# Mutating an antibody Fv against a Burkholderia pentapeptide repeat protein

The target was a pentapeptide repeat-containing protein from Burkholderia pseudomallei.

Target sequence: MSTLSGNFFVLKNVDSDKILWQGIAASATAAIEAAVATGADLNGIDMCGFDLTGLSCGCAKMAGAEYKGATLRNANLAGSDFTGATFAGADLRGANFGGCVMKGANLSGAMVDEGTSFKGTEW

Starting Fv, numbered sequentially along each chain: VH: QVQLVQSGAEVKKPGSSVKVSCKASGYTNKDDLAHWVRQAPGQGLEWIGVIEVKKVLAAYNQKFKGRATITADKSTSTAYMELSSLRSEDTAVYYCARLFDTPEDTSDWFDVWGQGTLVTVSS VL: QIQLTQSPSSLSASVGDRVTITCSASSSHRWMYWYQQKPGKAPKAWIYKKKKLHSGVPSRFSGSGSGTDYTLTISSLQPEDFATYYCQQLGQEQETFGGGTKVEIK

In silico complex, binder last:
């Protein structure tokens, strides 16, 4: 009788340490996609240092989110709210930020390339 | 209101296996995560793993991968933890614990604990 | 993998003493949780979010700290406070407990 196995994730607000989502998922991207699918307010989510390559979640509520040092290669984040979020030192190559709100977002030291899209982004 | 009742104490020989049960009674199921923690005599608390009962999906402390198996029977609201290849160092009290719908900031808190199951491993 | 170091591992004190227990984390930006455990019993939730007292916890208990260093303080030790106290930090992938501090009668 095998129980399926995954990893335990606790996704928290960076300042308050309030749990925004917890559960078992195959990967960090799967955990975040599950959290976004709830429609929950993920403002201030702490994603620092995470490997989120290929993350596919648009229209996320992530104002103030922390992605310092995270990898977001080829991620699709279109239509999301990243007001005041930080991507300092993050790898954003190939990422789609089309139609995002990015007022006050910090992109210092972030890696971008020709595949990174900010089409229609609100600054 | 919610009680976790564990199976009775066990005496085991090295190399054998033990299966500890934890039955939930009373009002439950806001939080579908059942955790397992052990405590060797005179020692601190050690997290073994967790199961998401509805999905029958478990995650483990790396230390116990390959030896611990966490399962559940949702029809009886019972979680199980089996530990194989027992050694004298596995002598401990084994606790189940569930996170509960408590004050908003404590949802990640081990608020309800079983009474503990003493497992003694001796030749 | 967050490591928690509690100190002291044990202490002896008299009723009425002020007792301070420390818990140090290997990395910052985590809330600290505290449990009280008496012999033969499961742990009880005691202090959460570093300083909030759980229901029924006497006001002589307080929690404080920031960054990597946290404390639990008992302002005037009472006979019912002789127990072992554990800190806990919720990791992103695993739960971590401190090694415990046993508070004994002098």
């Amino acid at each position: 009788m095998s129980t399926l196995s995954g990893n335990f994730f606790v996704l928290k607000n960076v300042d308050s340490d309030k749990i925004l989502w917890q559960g078992i998922a195959a990967s960090a991207t799967a955990a975040i996609e599950a959290a976004v699918a709830t429609g929950a307010d993920l403002n201030g989510i702490d994603m620092c240092g995470f490997d989120l390559t290929g993350l596919s979640c648009g229209c996320a509520k992530m104002a103030g989110a922390e992605y310092k040092g995270a990898t977001l290669r080829n991620a699709n984040l279109a239509g999301s709210d990243f007001t005041g979020a930080t991507f300092a030192g993050a790898d954003l190559r190939g990422a789609n930020f089309g139609g995002c709100v990015m007022k006050g977002a910090n992109l210092s030291g972030a890696m971008v390339d020709e595949g990174t899209s900010f089409k229609g982004t609100e600054w | 209101q919610v009680q976790l009742v564990q199976s009775g104490a066990e005496v085991k020989k090295p190399g054998s296996s033990v299966k500890v049960s934890c039955k939930a009674s009373g009002y439950t199921n806001k939080d579908d995560l059942a955790h397992w923690v052990r405590q060797a005599p005179g020692q601190g608390l050690e997290w073994i793993g967790v199961i998401e009962v509805k999905k029958v999906l478990a995650a483990y402390n790396q230390k116990f991968k390959g030896r611990a198996t966490i399962t559940a029977d949702k029809s009886t609201s019972t979680a199980y933890m089996e530990l194989s290849s027992l050694r004298s160092e596995d002598t401990a009290v084994y606790y189940c614990a569930r996170l509960f719908d408590t004050p908003e900031d404590t949802s990640d808190w081990f608020d309800v604990w079983g009474q503990g199951t003493l497992v003694t491993v001796s030749s | 993998q967050i490591q928690l170091t509690q100190s002291p591992s044990s202490l002896s004190a008299s009723v009425g003493d002020r007792v301070t227990i420390t818990c140090s984390a290997s990395s910052s930006h985590r809330w600290m949780y505290w449990y009280q455990q008496k012999p033969g019993k499961a742990p009880k939730a005691w202090i959460y979010k570093k300083k909030k007292l759980h229901s029924g916890v006497p006001s002589r208990f307080s929690g404080s700290g920031s960054g990597t260093d946290y404390t639990l303080t008992i302002s005037s030790l009472q006979p019912e406070d002789f127990a072992t106290y554990y800190c806990q930090q919720l990791g992103q992938e695993q739960e971590t407990f401190g090694g415990g501090t046993k508070v004994e009668i002098k």

All structures and binding effects described here were computed, and none has been tested by experiment.

Mutant 1. Heavy-chain T102E with light-chain Q92R was predicted to be advantageous, giving a new parent sequence. Light-chain Gln92 had rested against target Phe50. Arginine kept that contact, paired its backbone with target Val10, hydrogen-bonded to the backbones of Asp46 and Cys48, and formed a salt bridge with Asp46. Its long, cationic side chain appeared well suited to this acidic loop. Heavy-chain Glu102 only grazed target Ile19, though neither mutation was tested alone.

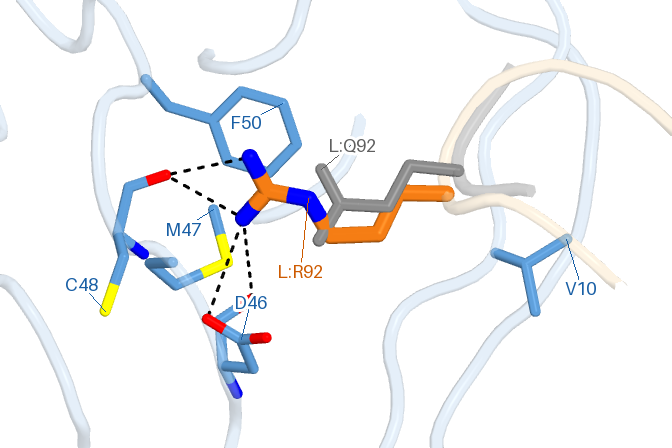
Light-chain Q92R, with the old side chain gray, the new one orange, and target Val10, Asp46, Cys48 and Phe50 blue. Throughout, dashed lines are the polar contacts of just the one model drawn; only those that persist from model to model count as bonds in the text.

Mutant 2. Heavy-chain E52M and A58M with light-chain H29Q and E93I ranked worse and were dropped. Heavy-chain Met52 added contact with target Gly23, while Met58 lay against target Leu4 and Ser5 but lost the backbone hydrogen bond to Leu4. Light-chain Ile93 gave up target Phe50, and position 29 stayed off the interface. The added hydrophobic surface apparently did not repay these losses.

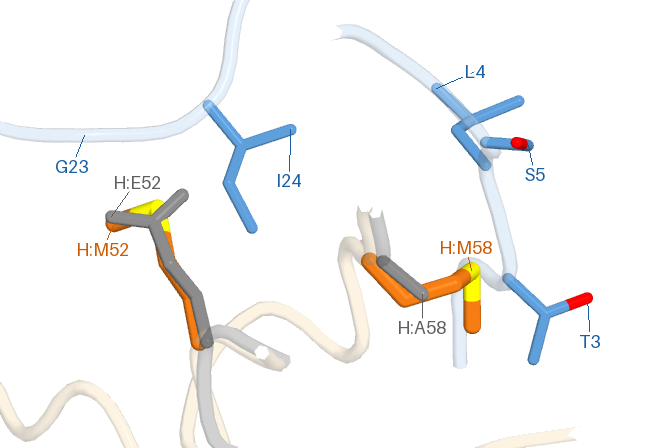
Heavy-chain A58M and E52M near target Leu4, Ser5, Gly23 and Ile24.

Mutant 3. With heavy-chain I51V, V56E and P103D and light-chain E93T, predicted affinity was higher, and all four entered the parent sequence. Heavy-chain position 56 exchanged packing against target Thr3 for a backbone hydrogen bond with Leu4, while heavy-chain Thr71 and Ala72 engaged Thr3. This closer pairing with the target's N-terminus may have helped. Heavy-chain positions 51 and 103 gained no contacts, and light-chain Thr93 retained target Phe9 but not Phe50.

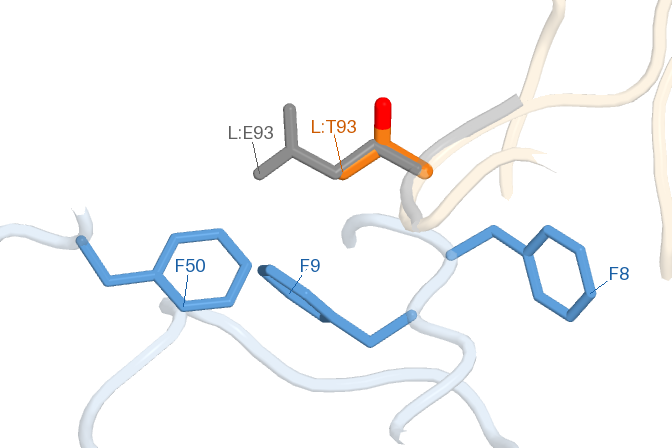
Light-chain E93T beside target Phe8, Phe9 and Phe50.

Mutant 4. Heavy-chain E56T and A58Y came out behind in the prediction and were not kept. Both preserved their backbone hydrogen bonds and added packing, threonine against target Thr3 and tyrosine along Thr3 to Ser5. However, heavy-chain Ala59 lost target Ile24 and heavy-chain Ala72 lost its bond to Thr3, suggesting that the new contacts displaced useful ones.

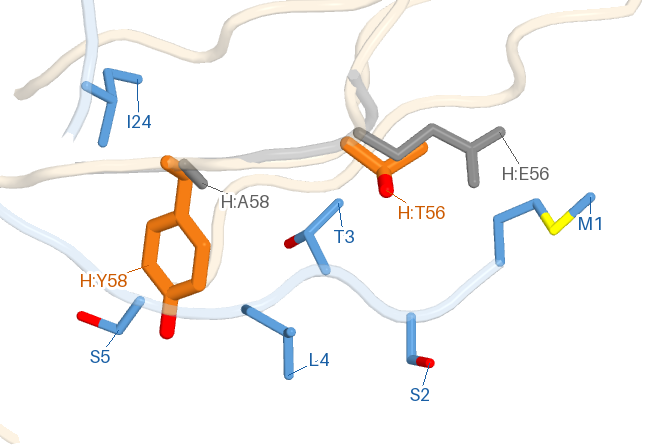
Heavy-chain A58Y and E56T with target Met1 to Ser5 and Ile24.

Mutant 5. Combining heavy-chain A58S and L99R with light-chain Y33L and R92Y was expected to give a weaker binder, so the parent sequence stood. Light-chain Tyr92 still hydrogen-bonded to target Val10 and Asp46, but lacked arginine's salt bridge and its bonds to the Asp46 and Cys48 backbones, a plausible cost of removing the charge. The other mutated residues changed their contacts little.

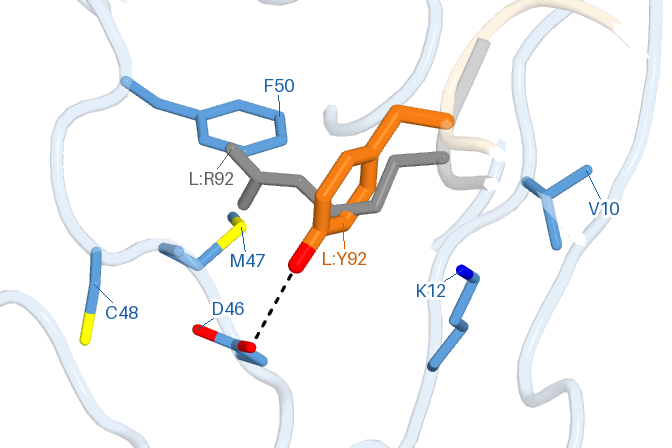
Light-chain R92Y among target Val10, Lys12, Asp46, Cys48 and Phe50.

Mutant 6. Heavy-chain A59V and light-chain K49H ranked far worse and were discarded. Valine touched target Asn7, Phe8 and Ile24 as alanine had, and histidine settled against target Asp17. Yet heavy-chain Trp47 lost target Phe8, heavy-chain Val50 lost Ile24, and heavy-chain Glu56 lost its backbone bond to Leu4. The branched valine may have wedged these surfaces apart.

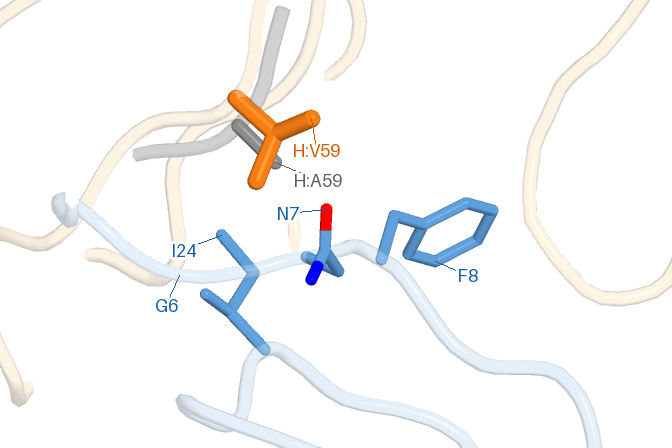
Heavy-chain A59V with target Gly6, Asn7, Phe8 and Ile24.

Mutant 7. For heavy-chain A59L and E102Q, predicted affinity was much lower, and neither was retained. Leucine lost alanine's contact with target Ile24. Heavy-chain Trp47 again left target Phe8, and heavy-chain Glu56 and Ala58 lost their backbone bonds to target Leu4. Since heavy-chain position 102 remained peripheral, crowding at 59 seemed the likelier cause.

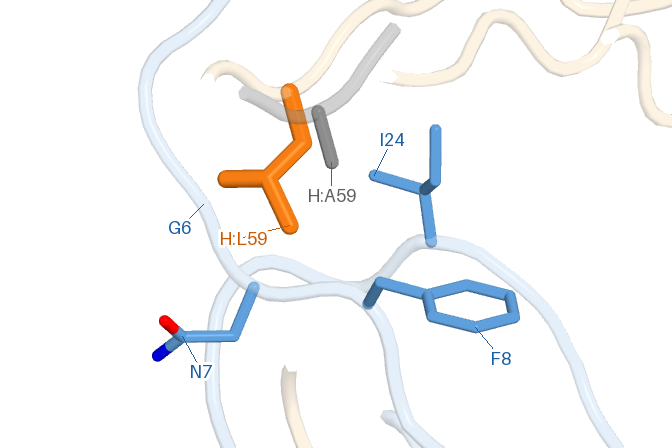
Heavy-chain A59L with target Gly6, Asn7, Phe8 and Ile24.

Mutant 8. Heavy-chain V50W and A58S were predicted to be severely damaging and were rejected. The complex could not be modeled reliably, leaving the new contacts unknown. Heavy-chain Val50 had fitted against target Phe8 and Ile24, where tryptophan may have lacked room.

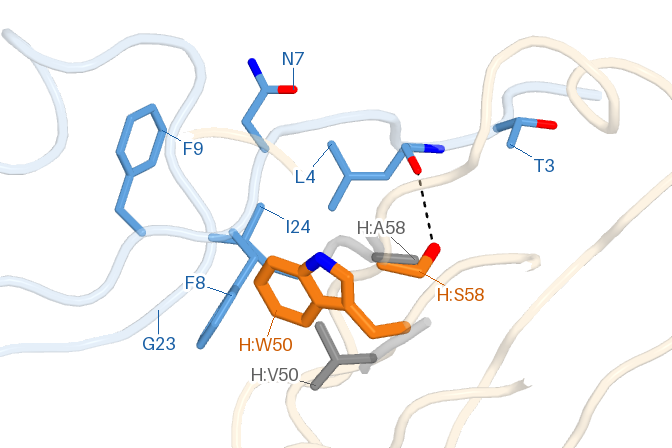
Heavy-chain A58S and V50W with target Leu4, Asn7, Phe8 and Ile24.

Mutant 9. Light-chain T93N was predicted to be tolerated, ranking about level with the parent sequence, which stayed unchanged. Asparagine gave up threonine's contact with target Phe9 and only brushed Phe8, while light-chain Arg92 lost its bond to the target Asp46 backbone. Neither lost contact appeared essential.

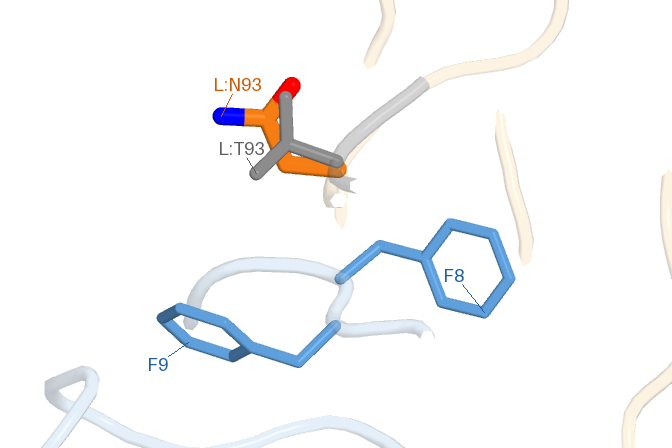
Light-chain T93N beside target Phe8 and Phe9.

Mutant 10. Heavy-chain L33F, H35Y and V51K with light-chain T93V came out far behind in the prediction and were set aside. Heavy-chain Phe33 gained target Phe8 and Gly23, but heavy-chain Tyr35 and Trp47 no longer packed against Phe8. Likewise, heavy-chain Lys51 reached target Thr3 as heavy-chain Thr71 and Ala72 released it. Light-chain Val93 lost target Phe9. The larger heavy-chain residues may have disrupted an already close fit.

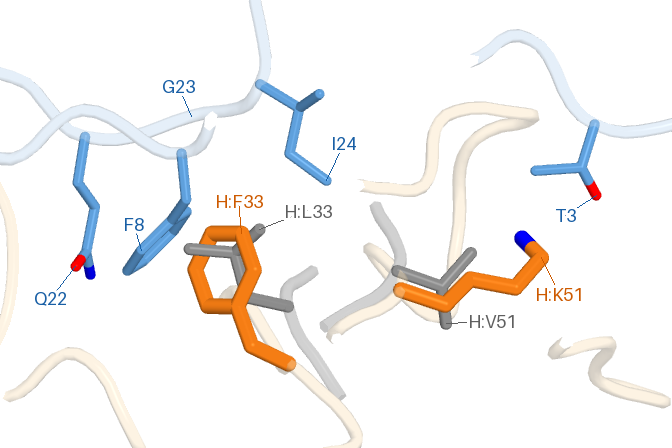
Heavy-chain L33F and V51K near target Thr3, Phe8, Gln22, Gly23 and Ile24.

Mutant 11. Heavy-chain E56T, A59Y and F100L with light-chain L90K ranked far worse and were not adopted. No dependable structure was available to explain this. Tyrosine may have overfilled heavy-chain position 59, and lysine put a charge where light-chain Leu90 had met the hydrophobic target Val10.

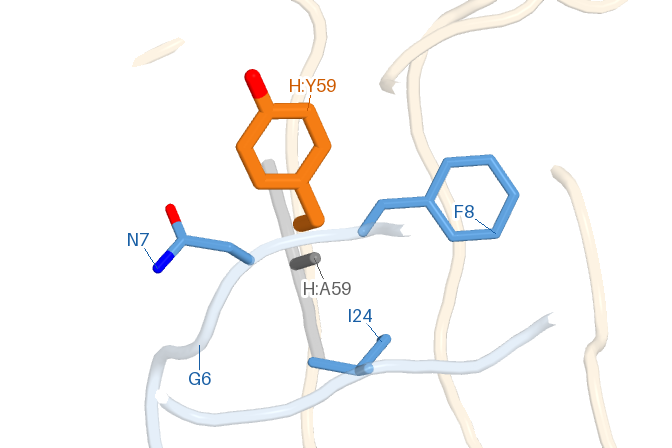
Heavy-chain A59Y with target Gly6, Asn7, Phe8 and Ile24.

Mutant 12. The Fv carrying heavy-chain D31R, L57K and A58L and light-chain R30K was expected to be a much weaker binder and was dropped. Heavy-chain Lys57 lost leucine's contact with target Leu4, and light-chain Lys30 lost arginine's hold on target Val14 and Asp15. Heavy-chain hydrogen bonds to target Thr3 and Ile24 also disappeared. New packing by heavy-chain Arg31 on target Trp21, and by heavy-chain Leu58 on Thr3 and Ser5, seemingly could not compensate.

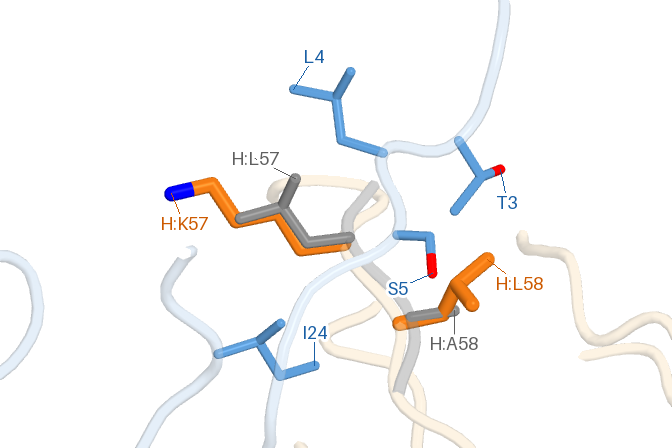
Heavy-chain A58L and L57K near target Thr3, Leu4, Ser5 and Ile24.

Mutant 13. Light-chain E95I ranked better and joined the parent sequence. Glutamate had made no lasting target contact, whereas isoleucine packed against target Phe8. Heavy-chain Phe100 also gained a backbone hydrogen bond to target Gln22. The predicted gain belonged to this single mutation, probably because a nonpolar side chain suited the aromatic ring better than a carboxylate.

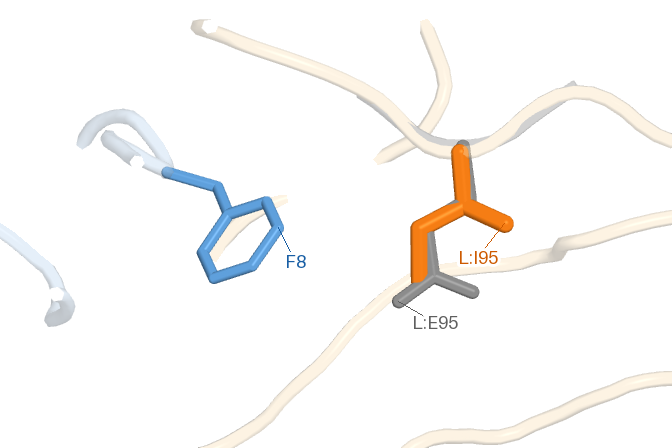
Light-chain E95I beside target Phe8.

Mutant 14. Heavy-chain L57Y and A59V were predicted to be strongly damaging and were not kept. Tyrosine preserved leucine's contacts with target Leu4 and Ile24, and valine added target Gly6. However, heavy-chain Trp47, Val50 and Glu56 lost the same contacts as in mutant 6, pointing to the shared valine as the likely cause.

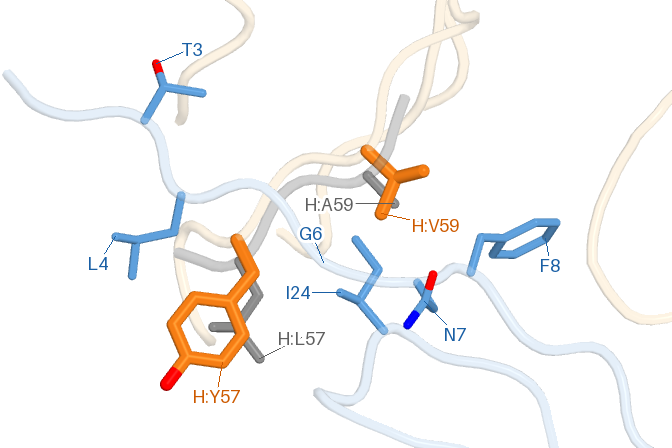
Heavy-chain A59V and L57Y with target Leu4, Gly6, Asn7, Phe8 and Ile24.

The best design was mutant 13, whose predicted affinity was far higher than that of the starting Fv. It carried heavy-chain I51V, V56E, T102E and P103D and light-chain Q92R, E93T and E95I.

Final sequence: VH: QVQLVQSGAEVKKPGSSVKVSCKASGYTNKDDLAHWVRQAPGQGLEWIGVVEVKKELAAYNQKFKGRATITADKSTSTAYMELSSLRSEDTAVYYCARLFDEDEDTSDWFDVWGQGTLVTVSS VL: QIQLTQSPSSLSASVGDRVTITCSASSSHRWMYWYQQKPGKAPKAWIYKKKKLHSGVPSRFSGSGSGTDYTLTISSLQPEDFATYYCQQLGRTQITFGGGTKVEIK

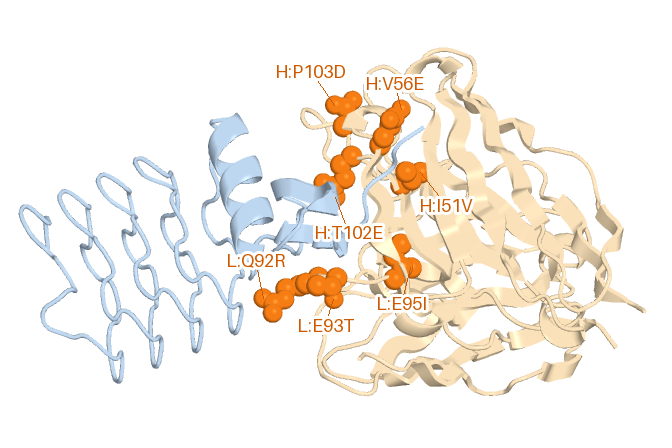
The final complex, with the target pale blue, the Fv pale orange and the mutated side chains as orange spheres.

The predictions favored a snug, largely nonpolar surface around target Phe8 and Ile24, supplied by heavy-chain Leu33, His35, Trp47, Val50, Leu57 and Ala59 and light-chain Ile95. They also favored backbone pairing of heavy-chain Glu56 and Ala58 with the target's N-terminal segment, and arginine at light-chain position 92 facing target Asp46. Light-chain position 93 accepted either threonine or asparagine. The main thing to avoid was extra bulk at heavy-chain positions 50, 58 and especially 59: every mutant that enlarged one of them ranked worse, although each carried other mutations too.